# Side-chain changes in a minibinder against a DUF1643 protein

The target is a DUF1643 domain-containing protein from Hyphomicrobiales, or possibly one domain of it.

Target sequence: MSDCGRYRQVMRRWLGEAFPEDYILFIGMNPSTADASVDDPTCAREWTFARREGFSAMVKCNVGDYRATAPKMLTEPGVVAVSPANLPAIREAAKGAGRVVLCHGKLNKALAQAGREIVDTLRADGIDLWCFGTNGDGSPKHPLYLRADTPMVPFS

Starting binder and first template: QPFDYDEGLKFAKEMKKIQDGYEPSEEEVKKIALEIMELVKKSSDPAGERERMKEYLELMKEDEEEKQ

In silico complex, binder last:
Amino acid sequence: MSDCGRYRQVMRRWLGEAFPEDYILFIGMNPSTADASVDDPTCAREWTFARREGFSAMVKCNVGDYRATAPKMLTEPGVVAVSPANLPAIREAAKGAGRVVLCHGKLNKALAQAGREIVDTLRADGIDLWCFGTNGDGSPKHPLYLRADTPMVPFS
Amino acid sequence: QPFDYDEGLKFAKEMKKIQDGYEPSEEEVKKIALEIMELVKKSSDPAGERERMKEYLELMKEDEEEKQ
Repeated sequence: MSDCGRYRQVMRRWLGEAFPEDYILFIGMNPSTADASVDDPTCAREWTFARREGFSAMVKCNVGDYRATAPKMLTEPGVVAVSPANLPAIREAAKGAGRVVLCHGKLNKALAQAGREIVDTLRADGIDLWCFGTNGDGSPKHPLYLRADTPMVPFS
Repeated sequence: QPFDYDEGLKFAKEMKKIQDGYEPSEEEVKKIALEIMELVKKSSDPAGERERMKEYLELMKEDEEEKQ
């Protein structure tokens, strides 16, 4: 059972009883320690942005689906940062999304290839990608410390 | 343990400098730091979220030094 529950591909947050068809997808770096918590600071910030844009639902996926307390753990011996289920889950979520936002910030080196594969795959699927702007290295900005009025822009 | 106030201000200032590319005002830093510290305090694992943010900031700094 040590591997059971170690990975999380998808988290959802929504208003109302049923999950609506119109939602925004955020793609982060890796899931937080909270199994199904929508209270972690990043998810709480993302929810604020989702609501600002008029969405009543969000989906959260990550470049790596290994549940880690800290990004440094992703490079420890024996850790597989990305399961085979992760990219298919991201593709499925992106296909149904009203908007797909990259907001993972600088990726841990264990995730760099997976990050590139996600972008390439989603673009090949005809998915327009968005972000909150880019850092100096071209990575999409992480949402946690952004002003509430930061616009979403195309990710090139 | 959640952030103490001085640590929260430091993280907010450094993170905004890296992502925004300019020195943030004291008002901007204080506002966002307080908002984030409240979110961390309310989270299910405040100490874990603090460590996650600390390591993320260190990662962002490494990228700046290793950029080619």

All structures and outcomes here are computational predictions, not laboratory measurements.

## Variant 1: K67->R

Binder K67, in helix 3, only grazes target G136 and D137. The predicted effect of the change is neutral, and the template stays. R67 finds no steady partner, so exchanging one positive side chain for another seems to matter little in this pose.

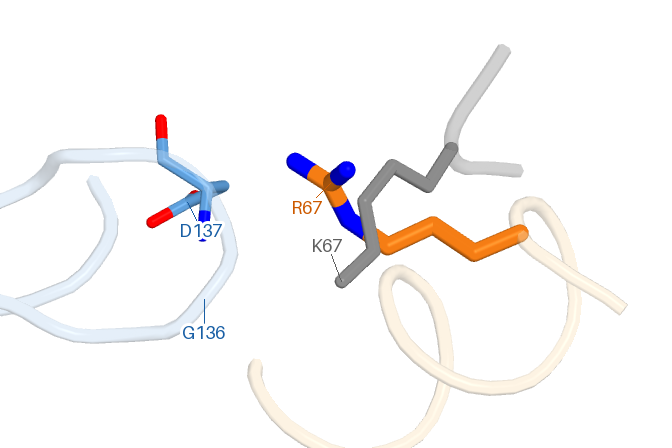
K67->R beside target G136 and D137, with the old side chain in gray, the new one in orange and target residues in blue. Only one of the repeated predictions is pictured each time, with dashes for its possible hydrogen bonds; a bond that most other predictions lack is treated as absent in the text.

## Variant 2: G21->E + K31->T + L57->E

Binder G21 lies in a loop, K31 in helix 2 and L57 in helix 3, and none holds a steady target contact. This variant is predicted to bind worse.

E21 just reaches target G136, while T31 and E57 stay clear. Elsewhere, binder Y56 gains target Y145, but binder A12 loses it and binder M53 leaves target P41. The cost may be indirect: replacing a flexible glycine or a hydrophobic leucine could disturb the binder's own fold.

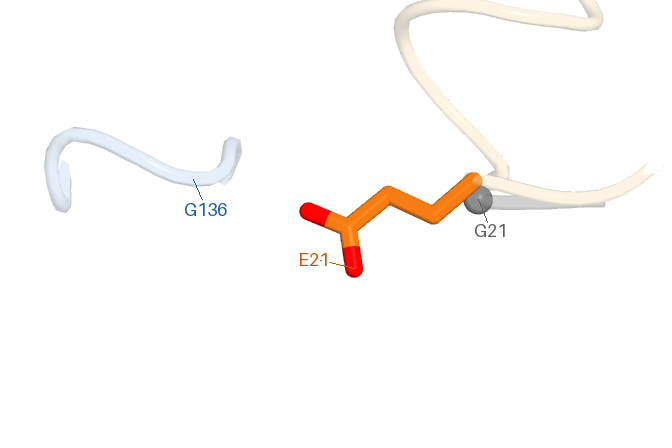
G21->E near target G136.

## Variant 3: G48->A + Y56->F + L59->T + K67->N

All these changes fall in helix 3. Y56 rests on target M29 and H142, and L59 on target M29, K106 and N108. G48 brushes target T69, and K67 the target's G136 and D137.

The combination is computed to be unfavorable, and the model cannot place the binder reliably. Losing the tyrosine hydroxyl or shortening the side chain at 59 could contribute, but neither is tested alone.

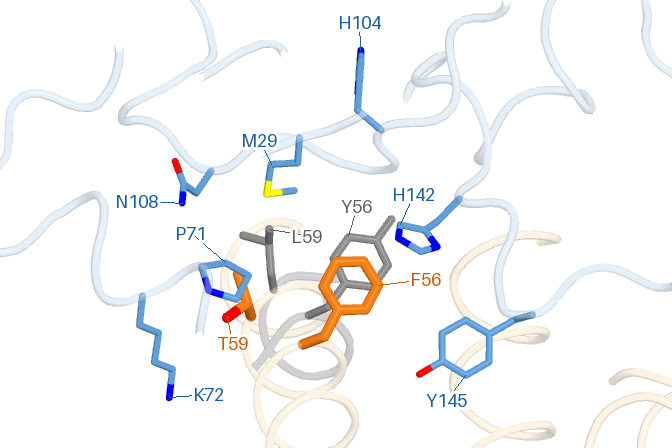
Y56->F and L59->T among target M29, P71, N108, H142 and Y145.

## Variant 4: F3->Y + F11->L + E28->Y + I36->V

Binder F3, in a loop, has no steady contact, and F11 in helix 1 skims target Y145. In helix 2, E28 forms a salt bridge with target R147, while I36 lies against target L144 and Y145. Predicted binding is about the same, so the template stays.

Y28 leans on target R147 and hydrogen-bonds to its backbone, perhaps making up for the salt bridge. V36, beta-branched like isoleucine, keeps the same partners. Y3 and L11 behave like their predecessors.

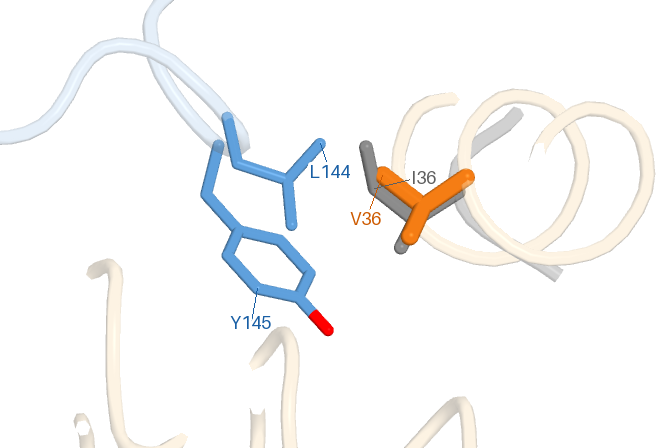
I36->V against target L144 and Y145.

## Variant 5: Q19->E + I36->S + L59->Y + M60->E

Binder Q19, in helix 1, contacts target K141 and hydrogen-bonds to the target backbone at H142. I36 covers target L144 and Y145, L59 meets target M29, K106 and N108, and M60 lies along target K106.

The predicted effect is strongly negative, with no dependable binding mode. Polar residues replace hydrophobic packing at both 36 and 60, which is a plausible cause, though no single change can be blamed.

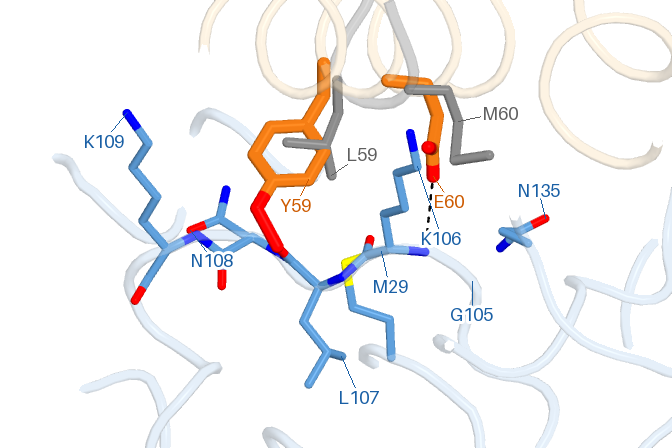
L59->Y and M60->E near target M29, K106, L107 and N108.

## Variant 6: F11->L + K16->R + D45->Q + L59->I

In helix 1, F11 and K16 lightly touch target Y145, and K16 also nears target R147. Binder loop residue D45 has no steady partner, and L59 sits against target M29, K106 and N108. The set is computed to be neutral and is not kept.

I59 retains those contacts and adds target P71. R16 presses on target Y145 and R147, but like-charge repulsion from the latter may offset the packing. L11 and Q45 stay marginal.

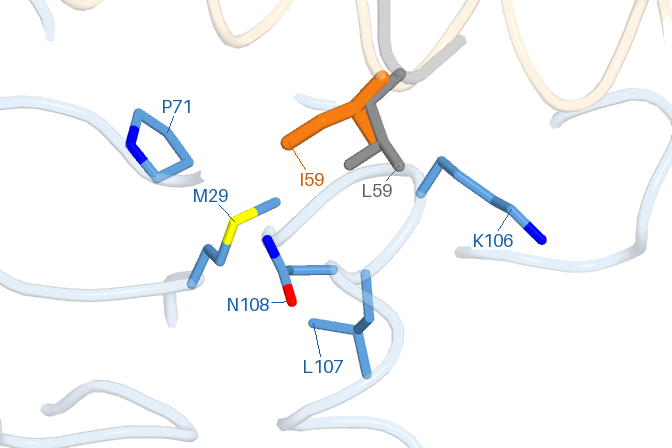
L59->I among target M29, P71, K106, L107 and N108.

## Variant 7: I36->L + K42->L + L59->M

I36 lies on target L144 and Y145, K42 in helix 2 grazes target D39, and L59 contacts target M29, K106 and N108. The variant is predicted to bind much worse, and its placement is uncertain.

Positions 36 and 59 stay hydrophobic, so that property alone seems insufficient. Side-chain shape may matter, as may the lost charge at 42.

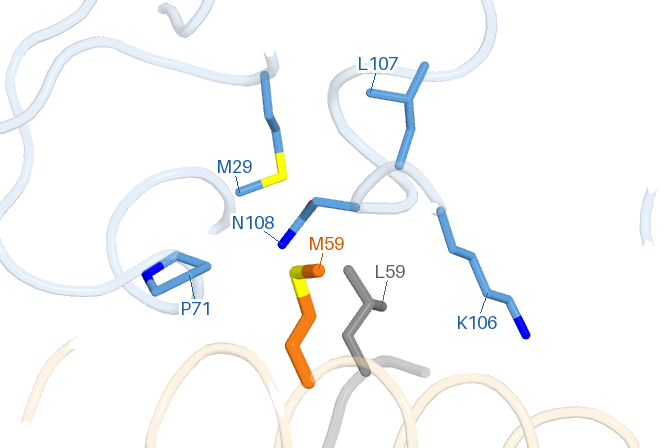
L59->M near target M29, P71, K106, L107 and N108.

## Variant 8: E55->N

Binder E55, in helix 3, rests against target A70 and K72. Predicted binding hardly moves, and the template stays. The shorter N55 keeps only target A70, while binder L59 gains target P71 and binder V40 loses target P41. The negative charge at 55 appears dispensable here.

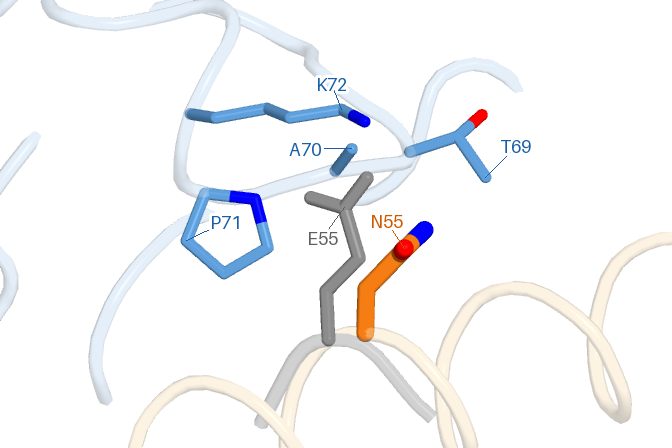
E55->N beside target T69, A70, P71 and K72.

## Variant 9: Y22->D + I32->Q + E55->R + Y56->L

Binder loop residue Y22 brushes target R147, and I32 in helix 2 sits on target Y145. E55 touches target A70 and K72, and Y56 touches target M29 and H142. Together the changes are computed to be unfavorable.

D22 has no steady contact, Q32 keeps target Y145 and adds a hydrogen bond to target R45, and R55 moves to target P71. L56 retains target H142 but loses M29. Reduced hydrophobic coverage may outweigh the new hydrogen bond.

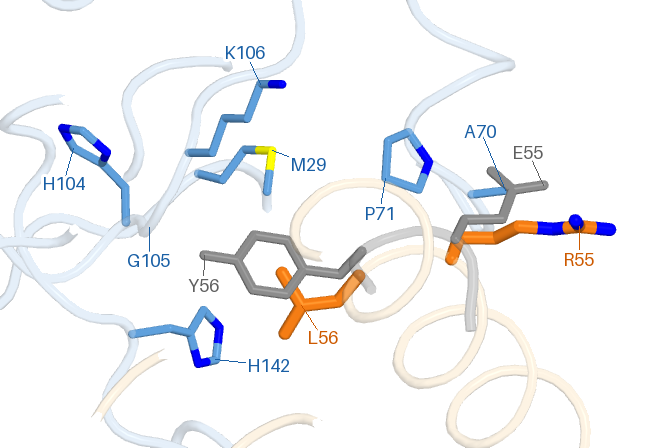
Y56->L and E55->R near target M29, A70, P71 and H142.

## Variant 10: M15->V

Binder M15, in helix 1, lies against target Y145. The predicted effect is positive, and this variant becomes the template.

V15 touches the same ring, and binder V40 loses target P41, so the contacts do not explain the gain. A compact, less flexible side chain may simply fit better beside the tyrosine.

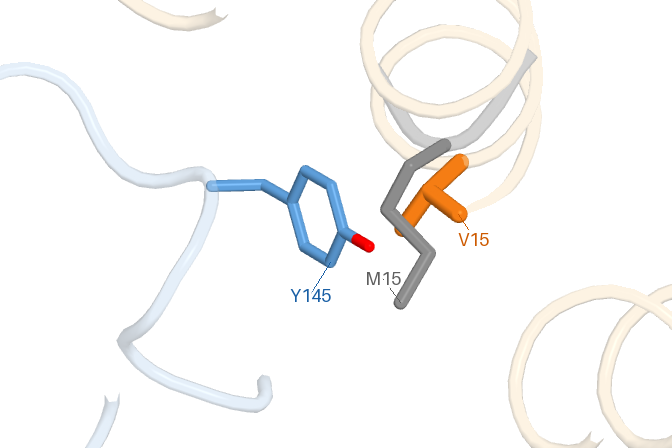
M15->V against target Y145.

## Variant 11: E49->A + E55->N + K67->R

In helix 3, E49 touches target P41 and sits near the like-charged target D40. E55 now meets target A70, P71 and K72, and K67 has no steady partner. This variant is predicted to bind worse than the V15 template.

A49 keeps target P41 without the repulsion, N55 touches target A70 and hydrogen-bonds to the target backbone at T69, and R67 stays free. Binder R52 gains a salt bridge with target D40 but loses hydrogen bonds to the target backbone at N30 and A68. Binder K16 loses its bond to the backbone of target Y145. These indirect losses may explain the result.

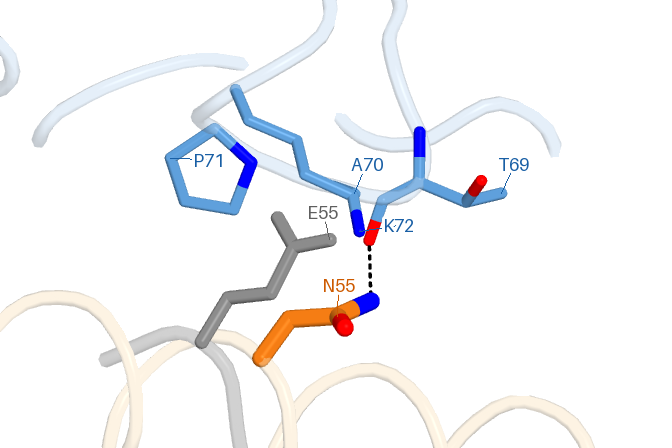
E55->N beside target T69, A70, P71 and K72.

## Variant 12: F11->Y + G48->L + L59->D

F11 skims target Y145, G48 skims target T69, and L59 nestles against target K106, L107 and N108. The changes are computed to be strongly unfavorable, leaving no trustworthy pose. A short, charged aspartate is probably a poor substitute for leucine's packing, although added bulk at 48 could also interfere.

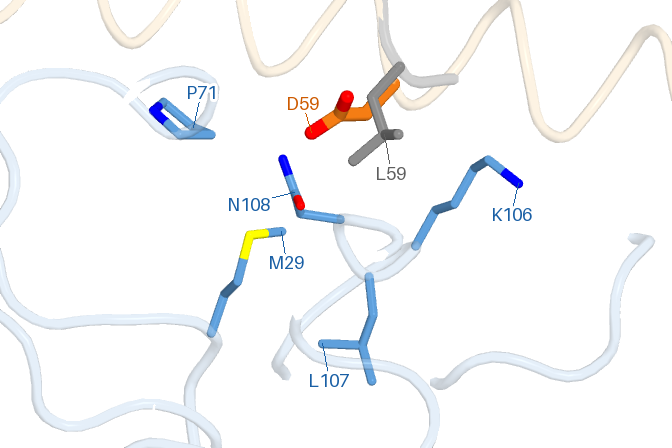
L59->D laid onto the earlier design's pose, near target M29, P71, K106, L107 and N108.

## Variant 13: Q19->E + S44->K + M53->Y + L59->Y

Q19 touches target K141 and hydrogen-bonds to the target backbone at H142. Binder loop residue S44 makes a backbone hydrogen bond with target D39. In helix 3, M53 rests on target L144, and L59 on target K106, L107 and N108. The variant is predicted to bind much better and becomes the template.

The pose shifts. E19 forms a salt bridge with target K141, touches target N135 and pairs backbones with target G136, while K44 forms a salt bridge with target D39. Y53 covers target L144 and Y145 and hydrogen-bonds to the backbone at L144. Y59 lies against target M29, P71 and N108 and hydrogen-bonds to the target backbone at K106 and N108. Binder F11 settles onto target Y145, although binder E35, I36 and L39 each lose a partner.

Tyrosine likely suits these loops because it offers both a packing surface and a hydroxyl for backbone groups. The credit is shared, however, and E19 and Y59 also appear in the unfavorable variant 5, so their value seems to depend on context.

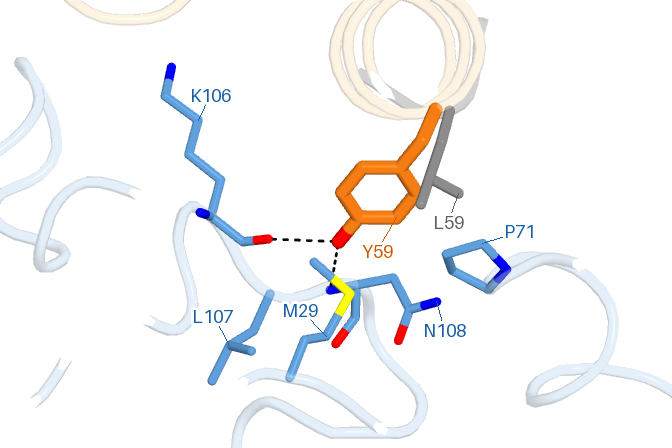
L59->Y near target M29, P71, K106, L107 and N108, with the old binder laid onto the new pose.

## Variant 14: F11->M + K16->L + I36->S

Binder F11, K16 and I36 all press on target Y145. K16 also hydrogen-bonds to its backbone and lies near the like-charged target K141. The predicted effect is sharply negative, and no reliable complex emerges.

Dismantling the surroundings of target Y145 probably costs more than removing the repulsion saves. S36 also features in variant 5, with a similar result.

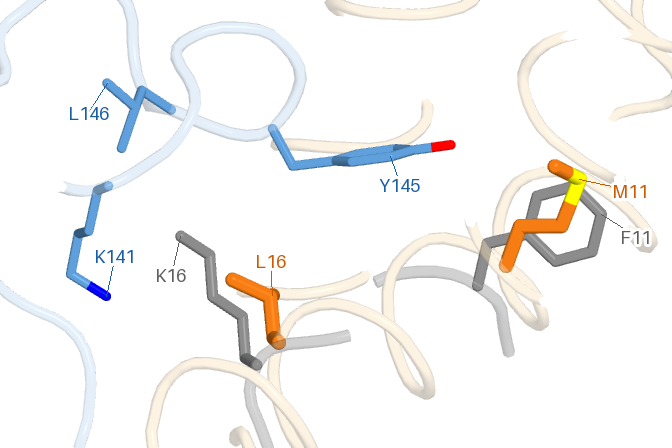
K16->L and F11->M near target K141, Y145 and L146.

## Variant 15: V15->A + E19->D + E28->F

V15 contacts target Y145. E19 engages target N135 and G136 and forms a salt bridge with target K141, while E28 forms one with target R147. This variant is predicted to bind far worse, with its position left uncertain.

Alanine offers less packing surface, and aspartate may be too short to reach the lysine. F28 cannot form a salt bridge, though variant 4 tolerates that loss in the earlier pose.

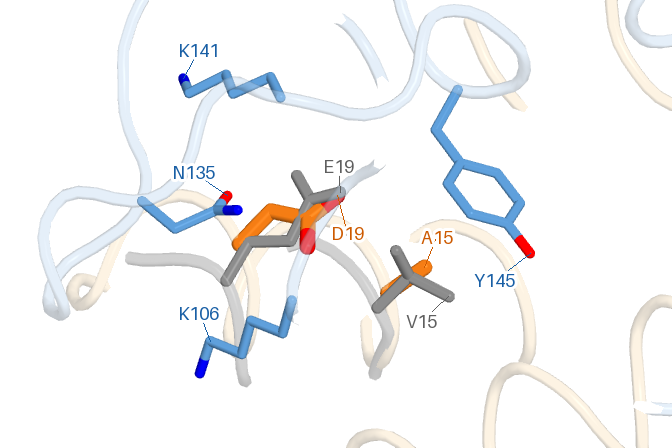
E19->D and V15->A near target K106, N135, K141 and Y145.

## Variant 16: I18->L + E49->A + K67->R

Binder I18, in helix 1, makes a backbone hydrogen bond with target K106. E49 touches target P41, and K67 grazes target D137. The combination is computed to be favorable and becomes the template.

L18 and A49 keep the old contacts, and R67 forms a salt bridge with target D137. Binder E35 regains its salt bridge with target R45, and binder L39 returns to target P41, though binder E62 loses its pairing with target K72. The R67 bridge may help, but it is absent in variants 1 and 11 and probably needs the shifted pose. A49 is also in the unfavorable variant 11, so neither change is a general improvement.

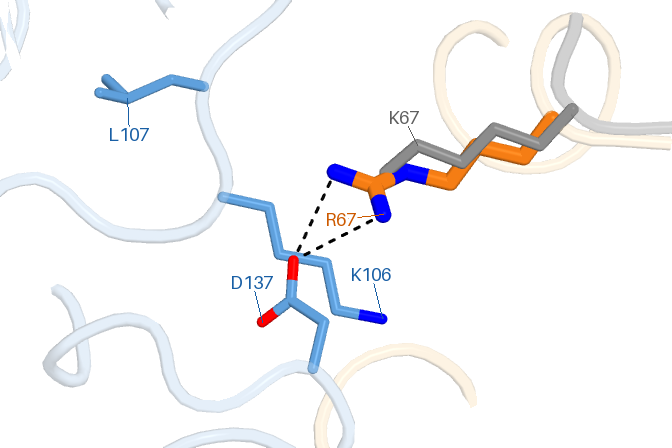
K67->R near target K106, L107 and D137.

## Variant 17: R52->E

Binder R52, in helix 3, forms a salt bridge with target D40 and lies against target P41. The charge reversal is predicted to be neutral, and the template stays.

E52 sits close to the negative target D40, but it keeps target P41, reaches target L144 and hydrogen-bonds to target T42. These contacts plausibly compensate for the lost bridge.

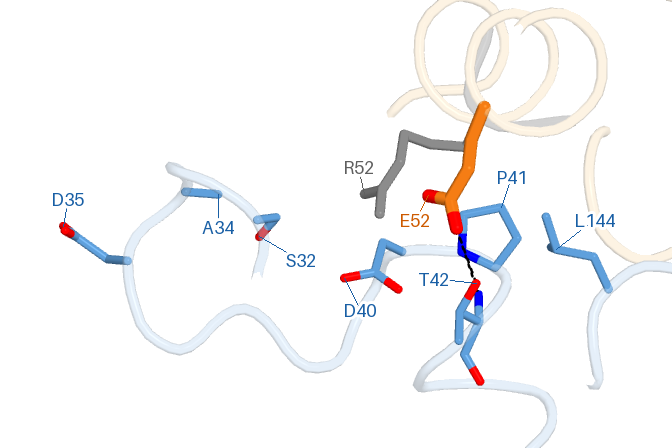
R52->E among target D40, P41, T42 and L144.

## Variant 18: L39->F + Y53->K + L57->V

L39, in helix 2, rests on target P41 and R45. Y53 spans target P41, L144 and Y145 with packing and hydrogen bonds, and L57 brushes target Y145. The changes are computed to be highly unfavorable.

F39 trades target R45 for A44, V57 has no steady contact, and K53 retains only packing against target Y145. Binder R67 also loses its bridge to target D137. Removal of the well-connected tyrosine is the likeliest cause, though it is not isolated.

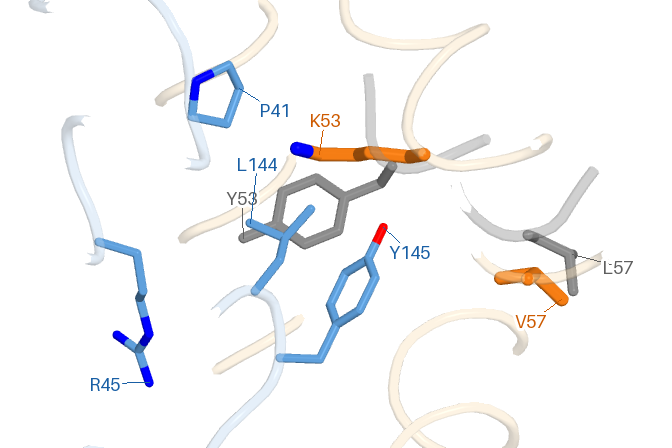
Y53->K and L57->V near target P41, R45, L144 and Y145.

## The final design and what the target favors

The best design is variant 16, which carries M15->V + I18->L + Q19->E + S44->K + E49->A + M53->Y + L59->Y + K67->R. It has a confidently modelled interface and is predicted to bind much better than the starting binder.

Final sequence: QPFDYDEGLKFAKEVKKLEDGYEPSEEEVKKIALEIMELVKKSKDPAGARERYKEYLEYMKEDEEERQ

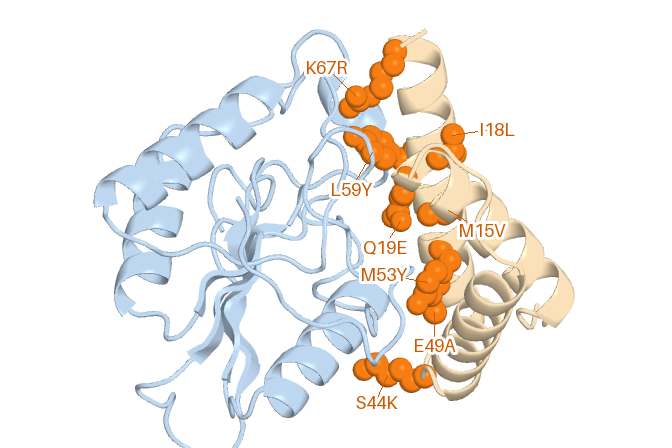
The final complex, with the target in pale blue, the binder in pale orange and side chains that differ from the start as orange spheres.

The predictions favor a largely hydrophobic cradle around target Y145, built from binder F11, V15, I32, I36, Y53 and Y56. Valine at 15 is the only gain traced to a single change. Position 36 appears to suit isoleucine or valine, as every variant with serine or leucine there is strongly unfavorable, always alongside other changes.

They also favor tyrosines that both pack and hydrogen-bond to the target backbone: binder Y53 at target L144, and binder Y59 at target K106 and N108. Around these, the modelled interface pairs binder E19 and D20 with target K141, binder E28 with target R147, binder E35 with target R45, and binder R67 with target D137. Binder positions 52 and 55 each tolerate a change of charge on its own.

The predictions argue against short polar residues at binder positions 36 and 59, replacing Y53 or Y56, and trimming several side chains around target Y145 and K141 together. Most of this evidence comes from combined changes, so each preference is best read within the pose and neighbors that support it.